The target is an Hpt domain-containing protein from Devosiaceae, or possibly one domain of it: MARSLEALFPAAYEAAARRRPIDLVHLAKQTLGDWALECEVMRMFDEVARTYFGRLEASTNSQELLVNLHALKGAASGVGAWGIVDMCKLAEHEVRQGDINPERIDDIAMTVEETRVFIAELLEDEPI

The starting design is a 76-residue minibinder: DEEEELSDEQFLQVLMRLENDFAEFMMEDLEEEVEEEEDEDEEEALYRMFDDQAEHFAQLLKRIFLRRLRRRRRRQ

In silico complex, binder last:
Amino acid sequence: MARSLEALFPAAYEAAARRRPIDLVHLAKQTLGDWALECEVMRMFDEVARTYFGRLEASTNSQELLVNLHALKGAASGVGAWGIVDMCKLAEHEVRQGDINPERIDDIAMTVEETRVFIAELLEDEPI
Amino acid sequence: DEEEELSDEQFLQVLMRLENDFAEFMMEDLEEEVEEEEDEDEEEALYRMFDDQAEHFAQLLKRIFLRRLRRRRRRQ
């Protein structure tokens, strides 16, 4: 049924998927539809998001900010966490203009936490 | 339609593609940052930071493959 909905209403289905913290349509394409691999990649991203955000939060200059923002953005892009990607792009822009808005780091933290909660709930019953 | 489980080889190929995509993404931005940086010591520091992140990503993907192999053995 889910694949039938995609075939019938592709634009609407993809738009709804992009609203979630992780775009599962994108992730399924990246993993060739292997649900076990999708789960493992999401578990990996949970660790990456925590680690890279921690590095971002600890950054002390523009170069560290840009490197850590880029790393978080790249990992998020791979799994389809578009909210994180968008926030990182905005933060990178602010840093290159001379200073990051302090609220921006908090926005990224909230978006990262939302994504991690989504992963935890989605994978609650999945075996390791 | 029943989803078919990827073979160990196909699974590894997907992981290697994900690793390569991440490495390409990191290198693209690294070249931009290095071009703007004139200090050789800072340039080297940027390369080290990107290398560390790429290695971390690779280690995580390796763990996924090893976990799959352990799960395959248990099912047999």

The site is a mostly helical surface of the target. Its middle is largely nonpolar, with M44, V48, Y52 and V67 near the small residues A71, G74 and A75, while charged residues such as E40, E47, R55 and R96 lie around it. The binder lays two helices across this surface, the first reaching from target L32 and L37 to H70, the second running from target Q63 back to E40.

Every structure and outcome here is a model's prediction, plausible but never measured. Each variant is compared with the baseline, the best design up to that point, and edits always refer to binder positions.

Does the R63K variant still hold onto the target as well as before? Yes, about as well, the model predicts. Binder R63, on the second helix, forms a salt bridge with target E47. Lysine keeps the positive charge but makes no lasting contact, which suggests that this bridge contributes little. The baseline stays as it is.

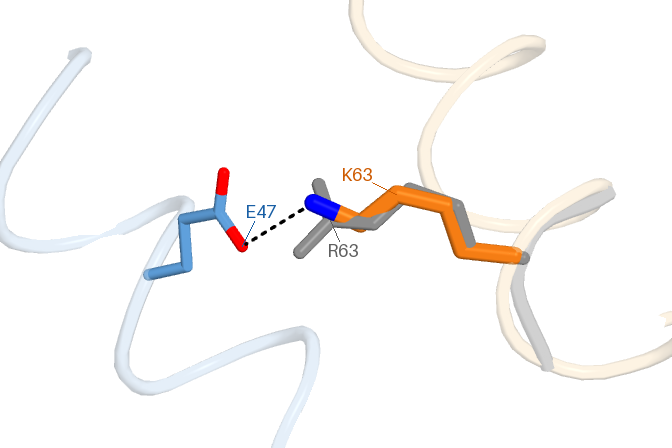
R63K beside target E47, with the old side chain in gray, the new one in orange and the target in blue. Throughout, dashed lines are the polar contacts of just the one model drawn; the text follows the consensus of the predictions, so the two can differ.

Would you expect F11Y to loosen this binder's hold on the target? No, it is predicted to tighten it. On the first helix, both rings rest against target L37, and the added hydroxyl finds no evident partner. Farther away, binder F50 picks up target H70 and binder F57 picks up target A75, while binder L60 loses target E47. A small shift in seating may be responsible, since the local contact doesn't explain the gain. F11Y joins the baseline.

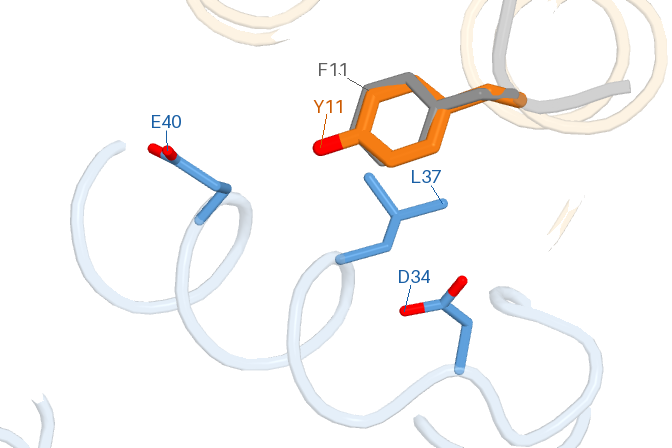
F11Y with target D34, L37 and E40.

True or false: L60Q strengthens binding to the target. True, predicted binding improves. Leucine at this second-helix position touches target M44, and glutamine reaches V48 as well. Its methylenes can lie against nonpolar neighbors while its amide tolerates water, which may suit the edge of a greasy patch. The salt bridge from binder R63 to target E47 disappears, again hinting that it is dispensable. L60Q is carried forward.

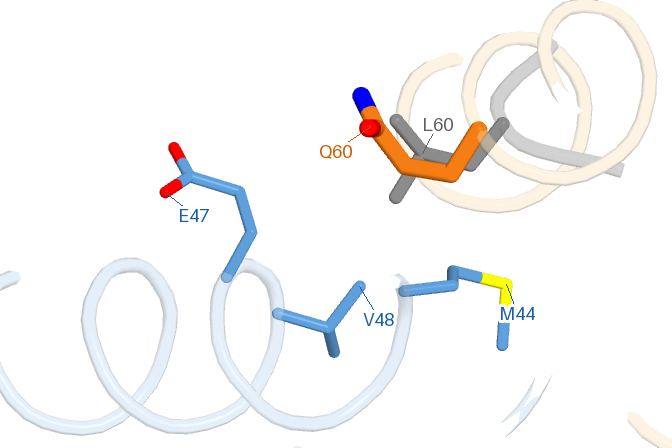
L60Q with target M44, E47 and V48.

Would H56Y leave the binder binding the target any differently from the baseline? Yes, more strongly, according to the model. Binder H56, a turn away from Q60, leans on target Y52 and hydrogen bonds to it. Tyrosine spreads over target V48, T51 and Y52 and hydrogen bonds to T51 instead, while binder Q53 also settles against Y52. The larger ring probably helps by covering more surface while still offering a polar tip. H56Y is kept.

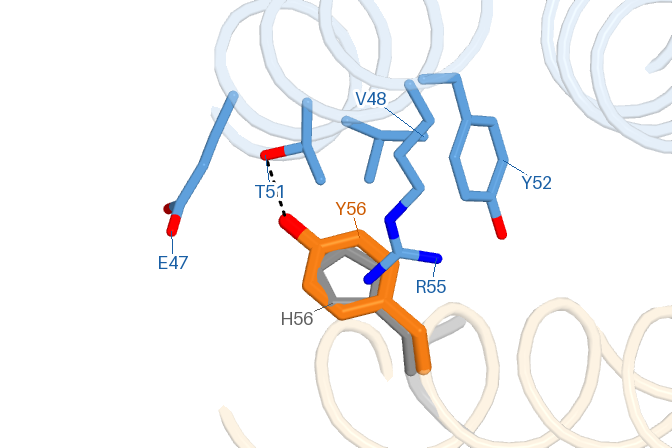
H56Y with target E47, V48, T51, Y52 and R55.

Does E42P+L46Y+Q60P cost us anything in binding to the target? Yes, predicted binding falls sharply, and the model can no longer place the binder reliably. In the baseline, binder E42 grazes target Q63, L46 rests against it, and Q60 covers target M44 and V48. All lie in the second helix, and proline lacks the backbone hydrogen that holds a helix together. The prolines are natural suspects, though their effect can't be separated from that of L46Y. The variant is dropped.

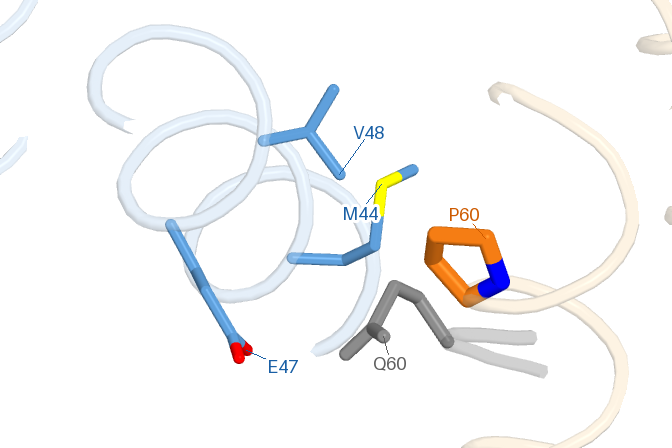
Q60P with target M44, E47 and V48.

Does the M26Q+D29K+R73A variant hold onto the target as well as the baseline does? Yes, and the prediction is even better. On the first helix, M26 lies against target H70 and A71, which glutamine only brushes. Position 29 stays on target H70, but lysine gives up the salt bridge to target R96 and trades one like-charge neighbor, target E92, for another, R96 itself. Position 73 has no regular contact either way.

Elsewhere, binder F57 gains target V48. That may help, but the local changes don't account for the improvement, and no single edit can take the credit. All three enter the baseline.

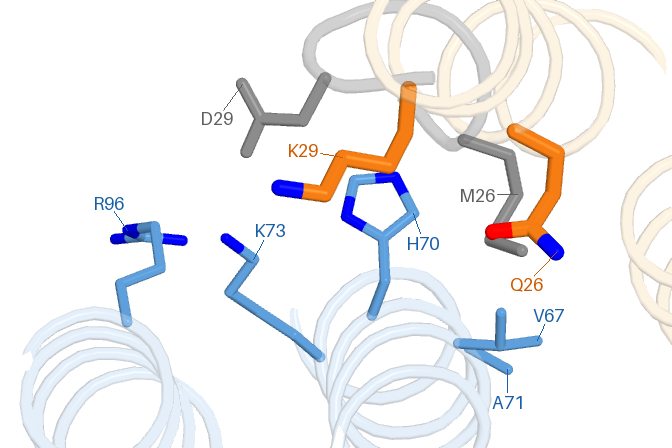
D29K and M26Q with target V67, H70, A71, K73 and R96.

Would you expect A58R to weaken the grip? No, the modelled hold is essentially unchanged. Although position 58 sits next to the binder's F57, neither alanine nor arginine engages the target, so the long charged side chain presumably has room in the solvent. The baseline keeps A58.

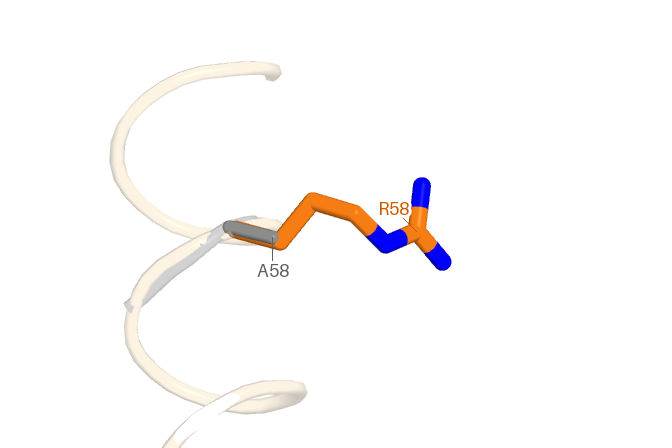
A58R, with no target residue near enough to be drawn.

True or false: E2P+F50Q+F57M strengthens binding. False; predicted binding gets much weaker, with no trustworthy arrangement of the complex. Binder E2 is in the opening loop and has no stable partner, but F50 rests on target V67, and F57 spans target M44, V48 and A75. Replacing both rings, one with a polar amide and one with a flexible chain, plausibly undermines the nonpolar center of the interface. The individual effects are unknown, and none of the edits is kept.

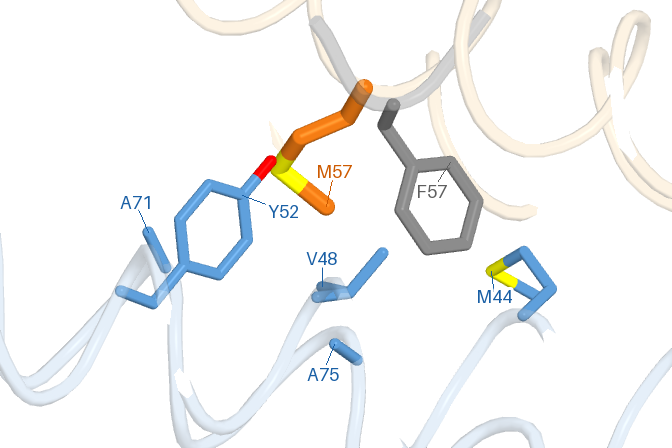
F57M, with the variant laid onto the earlier design's pose, near target M44, V48, Y52, A71 and A75.

Would A45V make the binder bind any differently? No, essentially no differently in the model. Early in the second helix, alanine only skims target Q63, and valine does the same. Binder M49 loses its contact with target Q63 and binder Q53 its hydrogen bond to target R55, with no clear penalty. The extra bulk seems to find nothing to fill, and A45 stays.

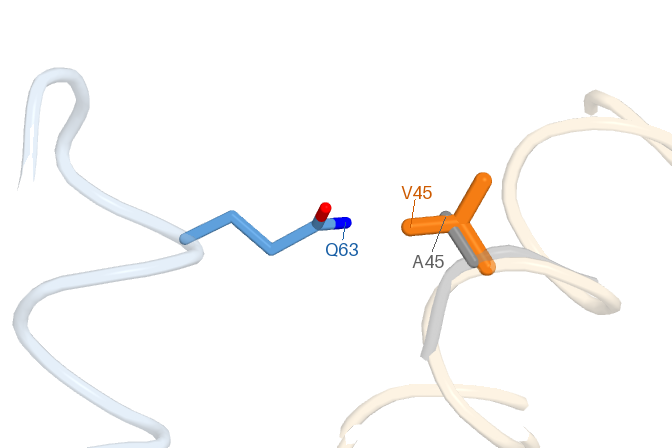
A45V beside target Q63.

Does F50Y cost us any binding? No, predicted binding holds. Tyrosine preserves the ring's contact with target V67 and also reaches H70, while binder R67 comes to rest against target E40. The position evidently accepts a hydroxyl on its ring, but the added contacts bring no clear gain, so the baseline retains F50.

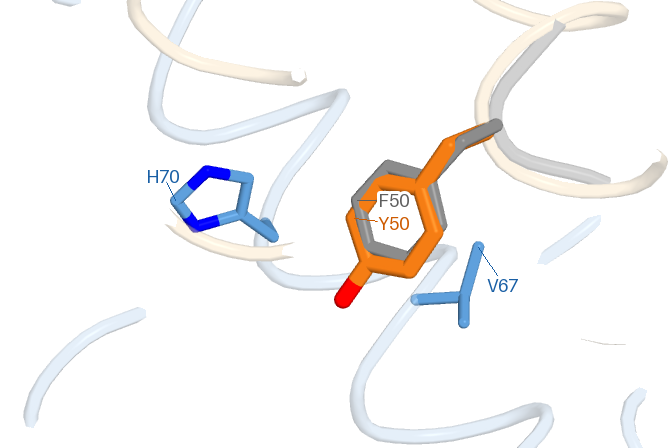
F50Y with target V67 and H70.

Does the R71K variant hold on as well as before? Yes, just as well, by prediction. Near the end of the second helix, lysine keeps arginine's salt bridge to target E40 and adds a hydrogen bond to the backbone of target I128. Binder R67 again lies against E40. Either positive side chain appears to serve here, and R71 remains.

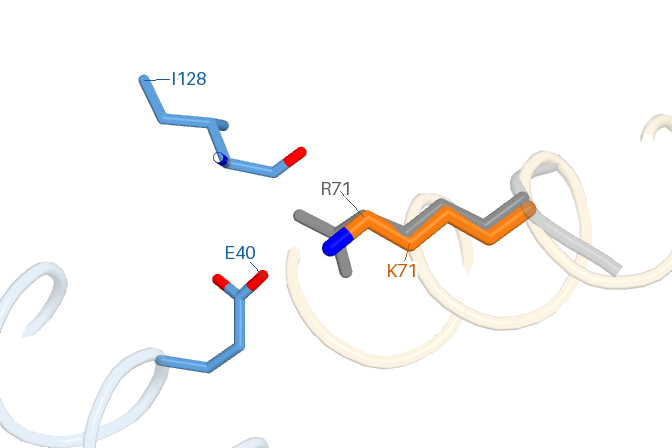
R71K with target E40 and I128.

Would you expect L18F to loosen the hold? No, the computed hold stays about the same. Leucine on the first helix only grazes target Q30, V41 and G78, whereas phenylalanine presses against those and T31. Binder Q53 meanwhile loses its hydrogen bond to target R55. There is room for a ring, but the contacts don't show why filling it earns nothing. L18F is not adopted.

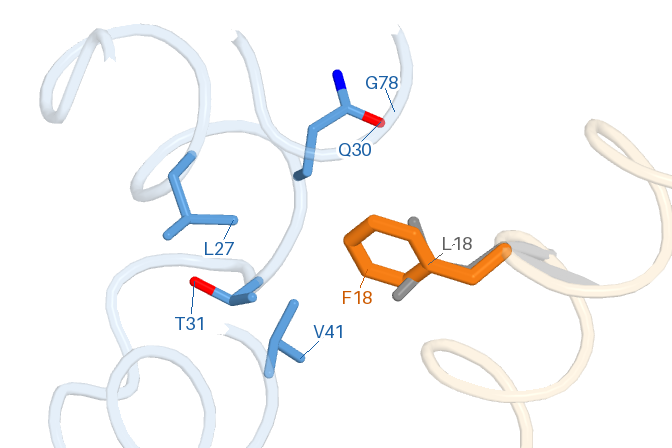
L18F with target L27, Q30, T31, V41 and G78.

True or false: E2L strengthens binding. False; predicted binding is essentially unchanged. Neither glutamate nor leucine in the binder's opening loop makes lasting contact with the target. A nonpolar side chain has little to offer without a surface to bury itself against, and the baseline keeps E2.

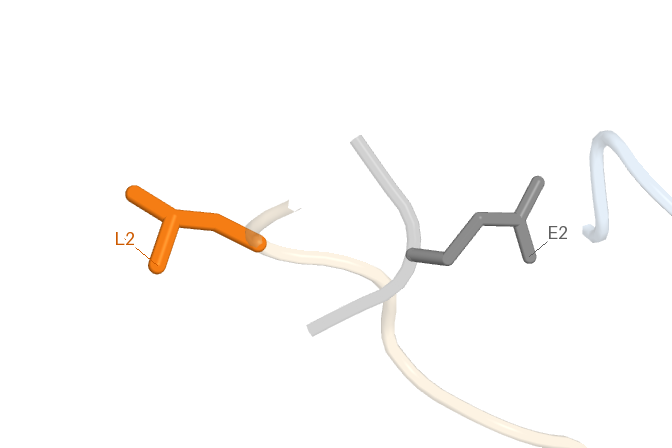
E2L, with the old binder laid onto the new pose and no target residue near enough to be drawn.

Would D21S+F50L+F57R change how the binder binds? Yes, it is predicted to bind far more weakly. Position 21 loses a glancing contact with target Q30, and leucine at 50 fails to hold target V67. Arginine at 57 leaves target M44, V48 and A75 and only brushes Y52, as might be expected of a charge offered a nonpolar surface.

The first helix shifts too. Binder F22 moves from target Y52 and A71 to M44 and G78, binder F25 loses its backbone hydrogen bond to target H70, and binder L30 takes up target V67. Once more, losing both F50 and F57 accompanies a large predicted loss, although neither is changed alone here. The variant is discarded.

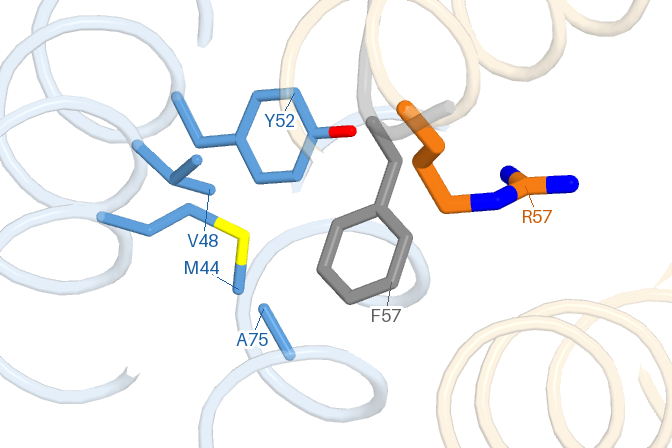
F57R with target M44, V48, Y52 and A75.

Does E33M+Q53I cost us anything in binding? No, the model predicts a gain. Binder E33 has no regular partner in this baseline, while methionine reaches from the first helix onto target Q63, L66 and V67. On the second helix, isoleucine gives up the hydrogen bonds of Q53 to target R55 and N68. It keeps the backbone hydrogen bond with target Y52 and the contacts with Y52 and A71, and adds V67.

Both edits thus bring nonpolar surface to target V67, a likely source of the gain, though their shares are unknown. In addition, binder E32 and E36 form salt bridges with target R96 and binder Q26 hydrogen bonds to the backbone of target H70, while binder F22 loses target A71. Both edits go into the baseline.

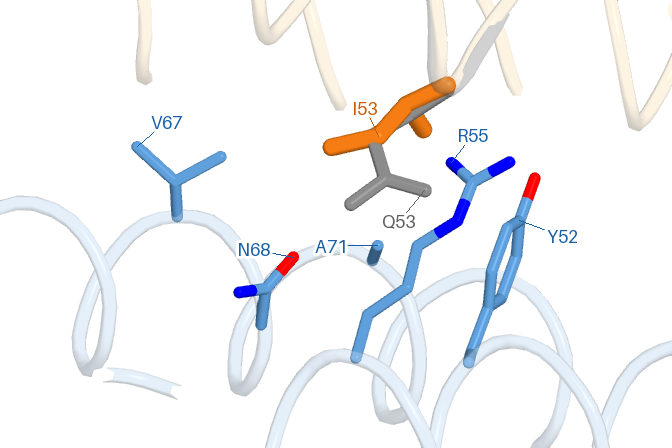
Q53I with target Y52, R55, V67, N68 and A71.

Does the E4G+Q13A variant still hold onto the target as well? Yes, the predicted hold is about equal. Position 4 is in the opening loop and position 13 on the first helix, and neither engages the target before or after. Trimming them seems to remove nothing the interface uses, and the baseline is unchanged.

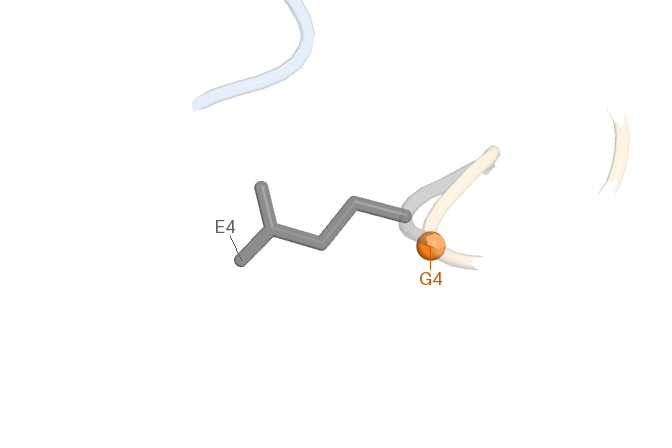
E4G, with no target residue near enough to be drawn.

Would you expect D52E to loosen the binder's hold? No, it is predicted to stay much the same. Aspartate on the second helix hardly reaches target R55, while the longer glutamate forms a salt bridge with it. Binder I53 also gains target R55 but slips off V67. That trade may cancel any benefit, or a bridge at the rim may simply be worth little. D52 stays.

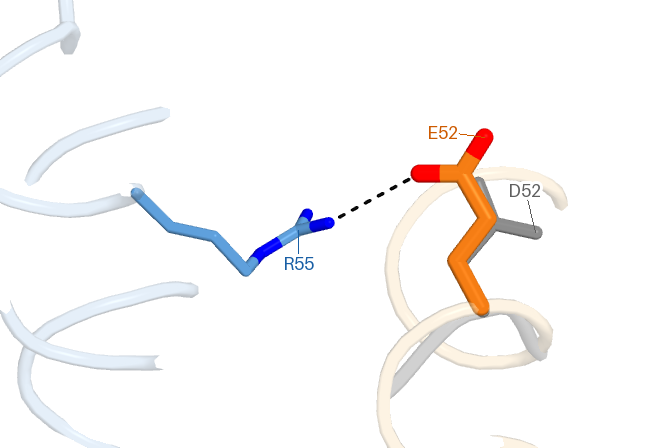
D52E beside target R55.

The best design overall carries F11Y+M26Q+D29K+E33M+Q53I+H56Y+L60Q+R73A. It is predicted to bind far better than the start, with a confidently modelled interface, and its sequence is: DEEEELSDEQYLQVLMRLENDFAEFQMEKLEEMVEEEEDEDEEEALYRMFDDIAEYFAQQLKRIFLRRLRRRARRQ

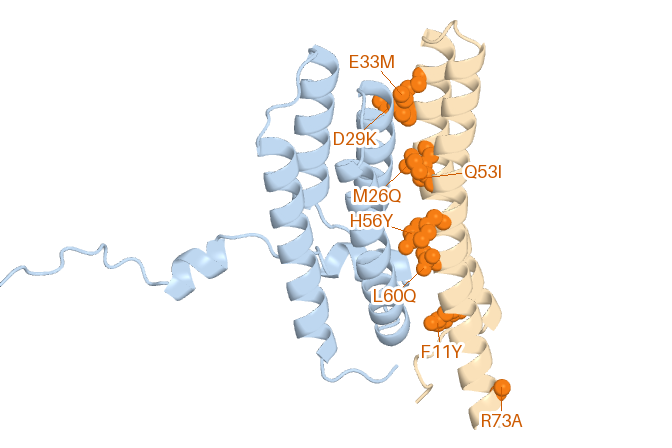
The whole final complex, with the target in pale blue, the binder in pale orange and the side chains that differ from the start as orange spheres.

For this target, the predictions favor a well-covered nonpolar center. Binder F57 spans target M44, V48 and A75, supported at M44 by binder L61 and I64, and a ring at 50, phenylalanine or tyrosine, rests on target V67. Methionine at 33 and isoleucine at 53 are favored as a pair around that same valine. Binder F22 and F25 lie over the target's surface near G74, and L6 and V14 meet target L32, though these positions were never varied.

Toward the edges, the model prefers side chains that combine packing with a polar end: tyrosine at 11 on target L37, tyrosine at 56 by target T51 and Y52, and glutamine at 60 over target M44 and V48. Positive residues at 67 and 71 pair with target E40, and glutamates at 32 and 36 with target R96, but gaining a bridge to target R55 or losing one to E47 makes little predicted difference, as do lone edits away from the interface. What the predictions warn against, in each case from combined edits, is putting prolines in the second helix or giving up the rings at 50 and 57 together.